Redesigning a minibinder against a Phormidesmis priestleyi DNA methyltransferase

The target is a site-specific, adenine-specific DNA methyltransferase from Phormidesmis priestleyi.

Target sequence: MIRDTNPRAVVAFMVKAIAPQVGETIHDPACGTAGFLVSAYKYLREKCQPKDWKILQSSLSGIEAKSLPLMLAQMNLLLNGVEYPDVERKNSLGTPINQIGVKDQVDVILTNPPFGGEEEAKIKDNFDPKMQTAETALLFLQLIMRLLKSQPNPGRARIVVPNGTLFGDGVSAKIKEKLLTEYIL

Starting binder: MELVIVTGELEGNGFIVRVEVELDDDDDEIVIDISISGPQPEPPDDDLIRRVIELIKRLIEEARRRRRRRR

In silico complex, binder last:
């Protein structure tokens, strides 16, 4: 798996914890090779009645920005029994957040979003000026809040991030290391 | 293996948002669970989202504090 950093057992545990139901829509806005989507499909298939098969087939969606992981996501979903994988090559952060409305909302989000500060300045312009930041994971948190339904049932997300990337541990450590190096000079 | 779990909740504009942060003793990853409920179909506004992000920050900081104390 080129992009999948989570062991399969961890992914299956995350799906069980969020406990999606047949009829709910499940989305991964940074799906990689579709590990979460495949695991969610397998979980739901065990609970699915024949009358709900078409609903299950159309309940999963994903977005991946890079062509190779996307191709692998499509193959992974096909091989596991999703006949028409709904995965799209795109940057989820590339749509202005104020353009995300009710029609875009889903019941469940499972994701391990990318981190790293290479999001271009134009991407940050898609977000509230008070919430613009270099931290990619924080931008994904804002996106996720807009993508979740609130009714008729609670919308819910389970998000995995590296411990050092949110709120300063990763970024602060890199800044401190840079300052120490420059301080000697 | 010890799992640190901290939770929080806030309300605003007809929404109830629950957040749970999980930090495993030997894992470099954080798991964030967010649950949103409310009668309105429209997405949360920017002010509510900002408040939820601040809640997530506080929960992560508390989880890290508890992790350090348990050693």

All structures and effects on binding described here come from computational prediction, not laboratory measurement.

The first mutant carries Ile36Ala, and it is predicted to underperform the starting design by a wide margin. Ile36, on the binder's third strand, rests against target Met145 and Leu148 while its backbone hydrogen-bonds to Gly155. Alanine keeps none of these contacts, touching Pro154 instead, and the binder settles into a different position. The branched side chain probably anchors this end of the strand in a way a methyl group cannot. The starting design remains the incumbent.

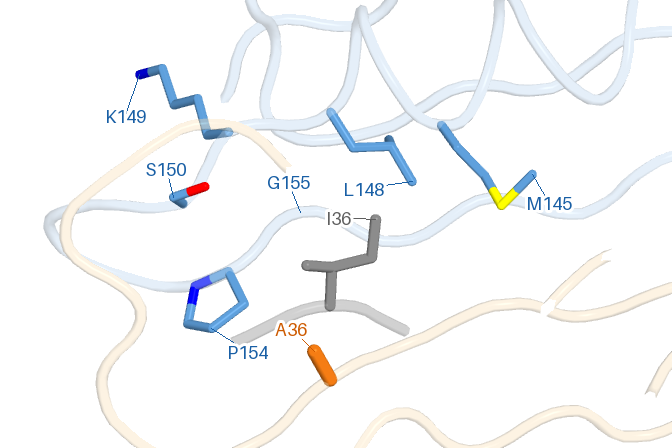
Ile36Ala near target Met145, Leu148, Pro154 and Gly155, with the old side chain in gray, the new one in orange and target residues in blue. Dashes in these pictures mark polar contacts in a single prediction; some don't hold up in repeat predictions, and the text doesn't count them.

With Glu2Ser introduced, predicted affinity rises. Position 2 lies in a loop at the binder's N-terminus, where neither residue makes lasting contact with the target. The substitution removes a negative charge, but the contacts do not explain the gain. This mutant becomes the incumbent.

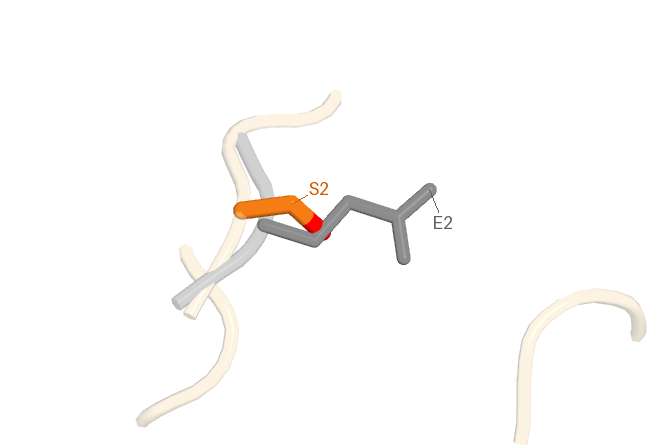
Glu2Ser, with the old binder overlaid on the new pose and no target residue near enough to draw.

If Asp28Gly were made, binding would probably be severely compromised. Either residue, in the loop before the third strand, forms a backbone hydrogen bond with target Asn163. Neighboring binder Asp27 loses its own bond to Asn163, though that small change hardly explains so large a drop. Glycine may leave the loop too flexible. Asp28 stays.

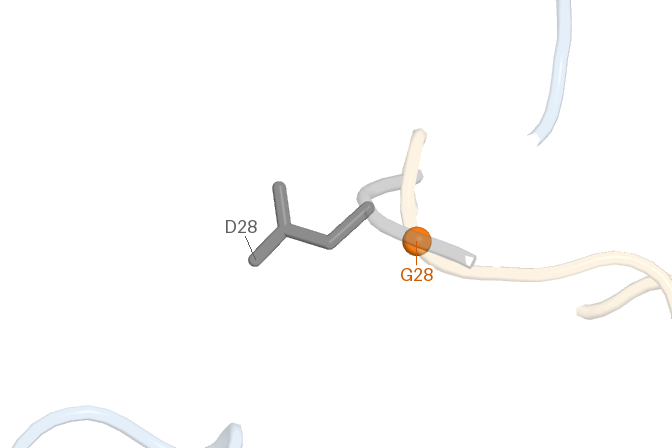
Asp28Gly, with no target residue close enough to be shown.

The Lys57Trp mutant's engagement with the target likely fades. Lys57, on the binder's helix, lies against target Phe167. Tryptophan keeps that contact and also reaches Lys176 and Leu180, so touching more of the target is no guarantee of a better design. The bulky, rigid ring may be an awkward fit here, and it is not carried forward.

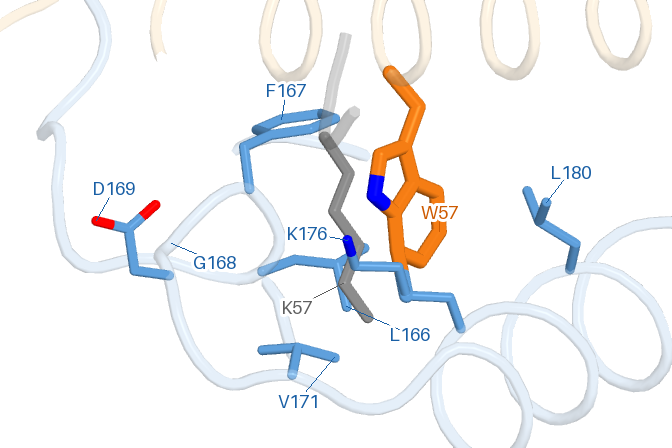
Lys57Trp beside target Phe167, Lys176 and Leu180.

In the Ile34Leu mutant, the binder's modelled hold on the target is essentially unchanged. Ile34, on the third strand, nestles against target Met145 and Ile159. Leucine loses those contacts but keeps the backbone hydrogen bond to Ala157, which suggests that strand pairing matters more here than the exact branching of the side chain. The incumbent keeps Ile34.

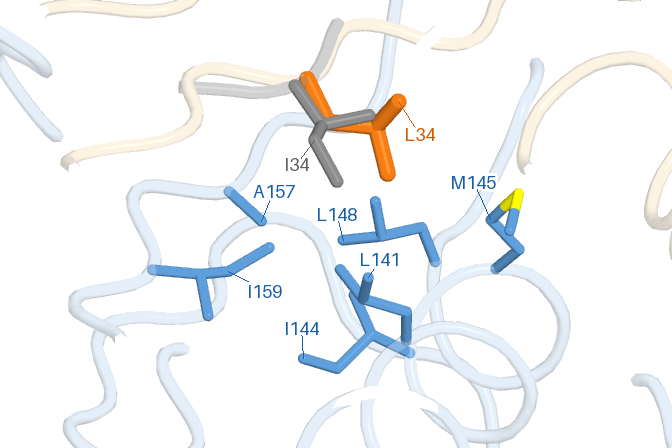
Ile34Leu among target Met145, Ala157 and Ile159.

Next comes Asp33Leu, which is predicted to outperform the incumbent. Asp33, also on the third strand, forms a salt bridge with target Arg158. Leucine gives up the charge pair, still lies along the arginine, and reaches Met14 and Ile18 on a target helix. Covering these nonpolar side chains appears to be worth more than the salt bridge. The bond from binder Asp27 to target Asn163 disappears here too, so it is probably dispensable. The new incumbent carries Glu2Ser and Asp33Leu.

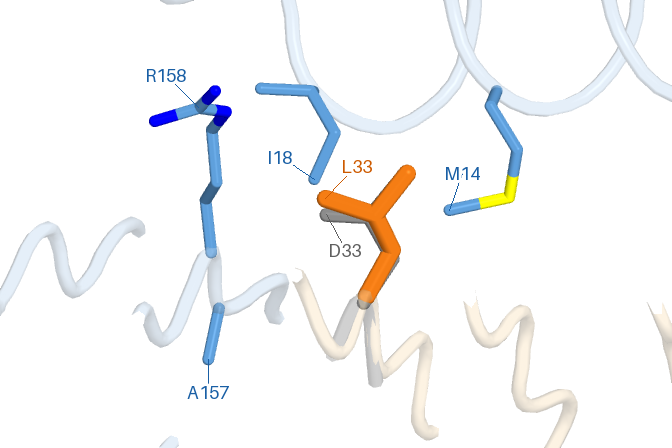
Asp33Leu with target Met14, Ile18 and Arg158, the old binder overlaid on the new pose.

With Ile36Ala introduced into this incumbent, predicted affinity falls sharply. Isoleucine here contacts target Leu148 and Gly155 and hydrogen-bonds to the Gly155 backbone, whereas alanine only grazes Pro154. The binder is displaced, and its Ile56 parts from target Leu141. The same result in two backgrounds strengthens the case for Ile36 as an anchor, and it is retained.

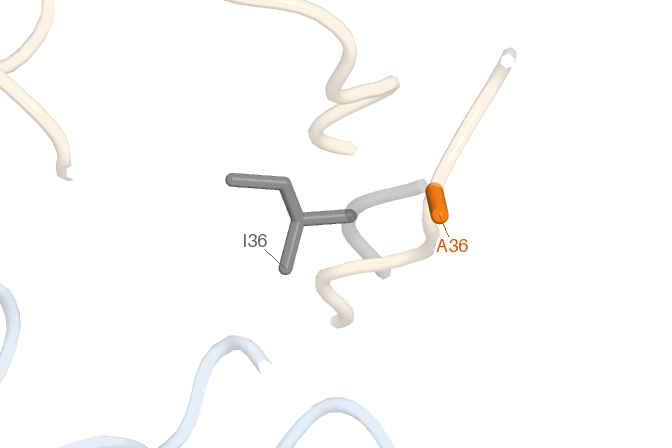
Ile36Ala, with the old binder superimposed on the new pose and no target residue within drawing range.

If Gln40Lys were made, binding would probably be little affected. Position 40, in the loop between the third strand and the helix, hydrogen-bonds to target Ser150 through its backbone, which lysine does equally well. Adjacent binder Pro41 loses contact with target Gln151 at no evident cost. The incumbent stands.

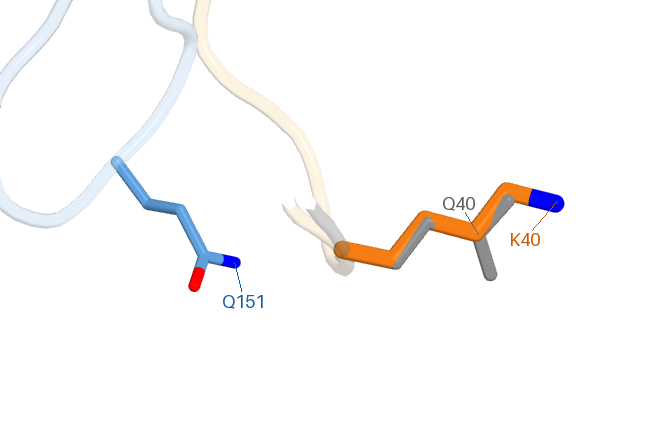
Gln40Lys near target Gln151, with the old binder overlaid on the new pose.

The Pro43Val mutant likely engages the target more weakly. Pro43, in the same loop, sits against target Arg146, and valine adds contacts with Gly101 and Val102. However, binder Pro41 loses its backbone hydrogen bond to target Gln105. Proline restricts the backbone, so it may hold this loop in a useful shape that extra contact cannot replace. Pro43 is kept.

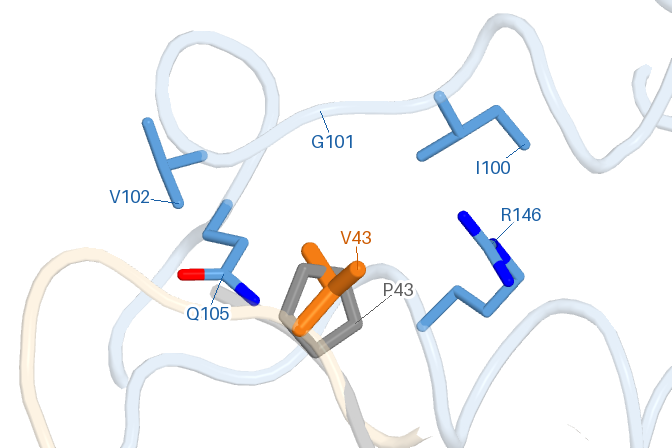
Pro43Val alongside target Gly101, Val102, Gln105 and Arg146.

In the Asp46Pro mutant, the computed hold on the target is much weaker. Asp46, near the start of the binder's helix, forms a salt bridge with target Arg146 while lying close to the like-charged Asp128. Proline keeps only a contact with Asp128. The binder moves, and the preceding loop rearranges its bonds around target Ser150 and Gln151. The lost charge pair, proline's constrained backbone, or both could be responsible. The substitution is dropped.

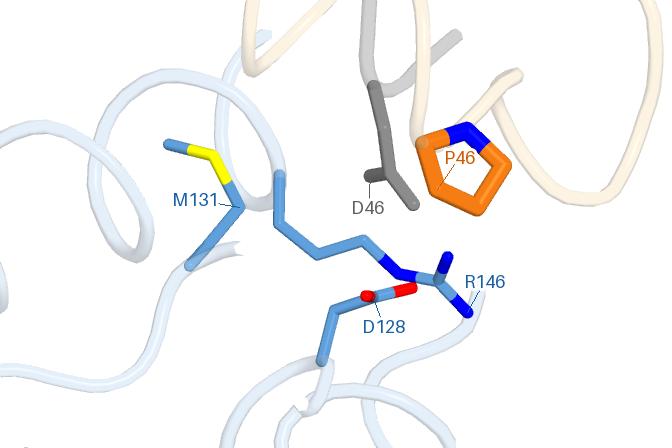
Asp46Pro with target Asp128, Met131 and Arg146.

The Glu42Gln mutant is predicted to perform like the incumbent. Both residues, in the loop before the helix, lean on target Val102. They are nearly the same size and shape, and a contact with valine has no need of a charge. Glu42 remains.

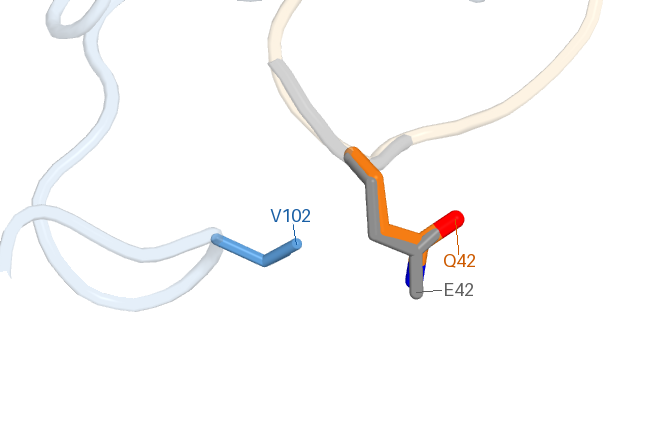
Glu42Gln next to target Val102, with the old binder laid over the new pose.

With Ile53Ala introduced, modelled affinity drops steeply. Ile53 projects from the binder's helix onto target Gln142 and Phe167, and alanine retains only Phe167. The binder repositions, its Ile34 leaving target Met145 and its Pro41 leaving Val102 and Gln105. The larger hydrophobic side chain probably seats the helix, with consequences well beyond its own neighbors. The incumbent keeps Ile53.

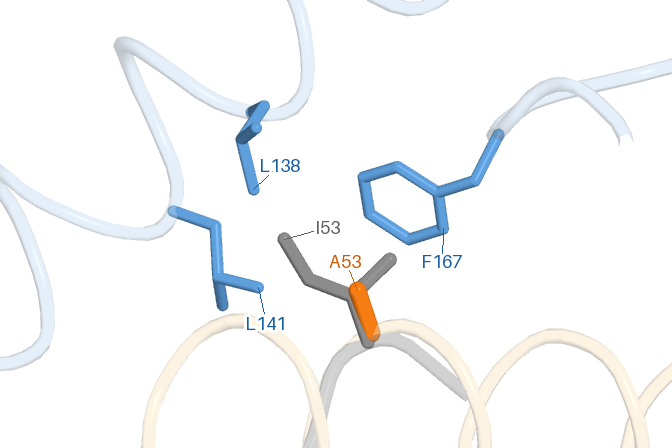
Ile53Ala facing target Leu138, Leu141 and Phe167, with the old binder overlaid on the new pose.

If Lys57Leu were made, binding would probably stay about the same. Leucine trades the lysine's contact with target Phe167 for one with Ile175, and binder Arg64 finds different partners on the nearby target backbone. Since leucine is tolerated and tryptophan is not, size or shape seems to matter more at this helix position than positive charge. Lys57 stays.

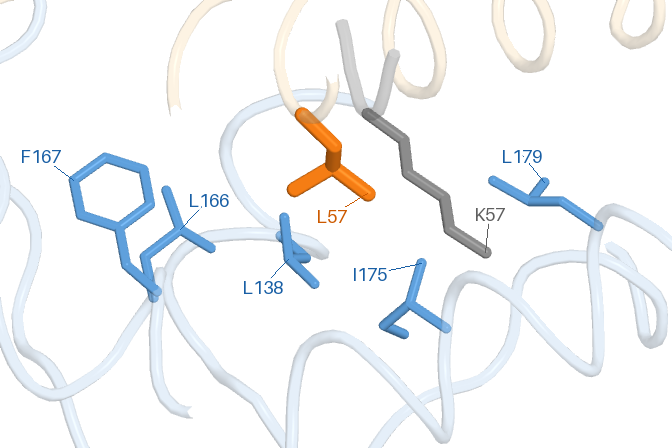
Lys57Leu near target Phe167 and Ile175.

The Ser35Asn mutant's engagement with the target likely remains steady. Although position 35 belongs to the third strand, both residues merely brush target Pro154, Gly155 and Arg156. Exchanging one small polar side chain for another gains nothing apparent, and the incumbent is unchanged.

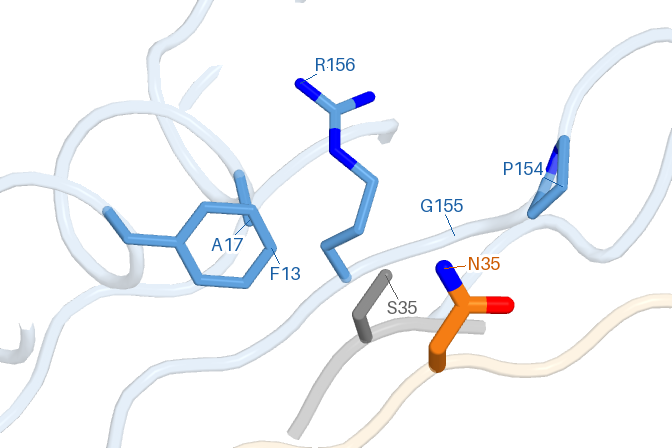
Ser35Asn beside target Pro154, Gly155 and Arg156.

In the Arg18Lys mutant, the predicted hold on the target is much the same. This position on the binder's second strand has no persistent target contact with either residue, and the charge is conserved. The salt bridge from binder Asp46 to target Arg146 is absent in this model, hinting that its loss alone does not account for the Asp46Pro result. Arg18 is retained.

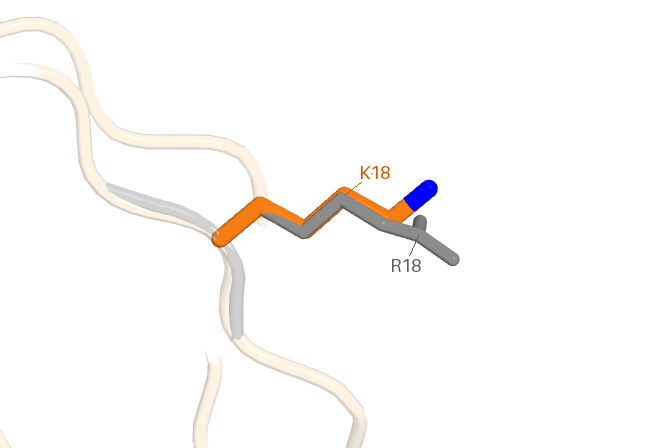
Arg18Lys, with the old binder overlaid on the new pose and no target residue close enough to appear.

The best design overall carries Glu2Ser and Asp33Leu. It is predicted to bind far better than the starting design, and its interface is modelled with confidence.

Final binder: MSLVIVTGELEGNGFIVRVEVELDDDDDEIVILISISGPQPEPPDDDLIRRVIELIKRLIEEARRRRRRRR

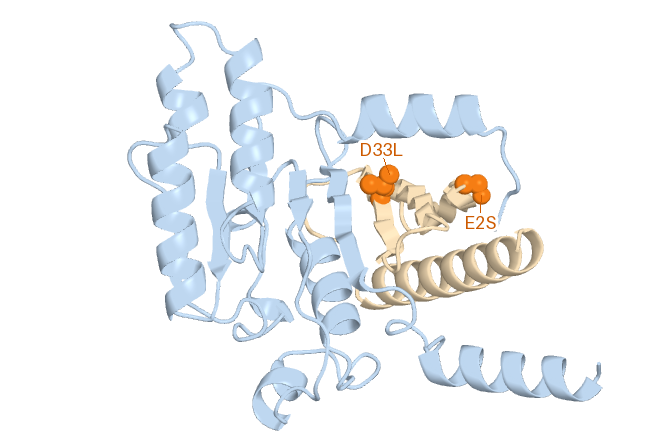
The whole final complex, with the target in pale blue, the binder in pale orange and the side chains that differ from the start as orange spheres.

Against this target, the predictions favor a binder strand that pairs through its backbone with the target, with Ile30, Ile32, Ile34 and Ile36 bonding to target Val161, Ile159, Ala157 and Gly155 respectively. Binder position 36 needs a substantial hydrophobic side chain against target Leu148, while position 34 accepts isoleucine or leucine. At position 33, a leucine covering target Met14 and Ile18 is preferred to an aspartate paired with Arg158.

The predictions also favor a helix with a hydrophobic face, on which Ile53 meets target Gln142 and Phe167. Binder Ile49, Val52, Ile56 and Ile60 extend that face over target Met145, Leu141 and Leu166, and Arg64 pairs with target Asp169, although none of these is tested by substitution. Away from the interface, serine is preferred to glutamate at binder position 2, for reasons the contacts leave open.

The substitutions to avoid, according to the models, are alanine at binder positions 36 and 53, tryptophan at 57, and those likely to alter backbone behavior around the loops: glycine for Asp28, valine for Pro43 and proline for Asp46. The polar exchanges tried at positions 18, 35, 40 and 42 are expected to make little difference.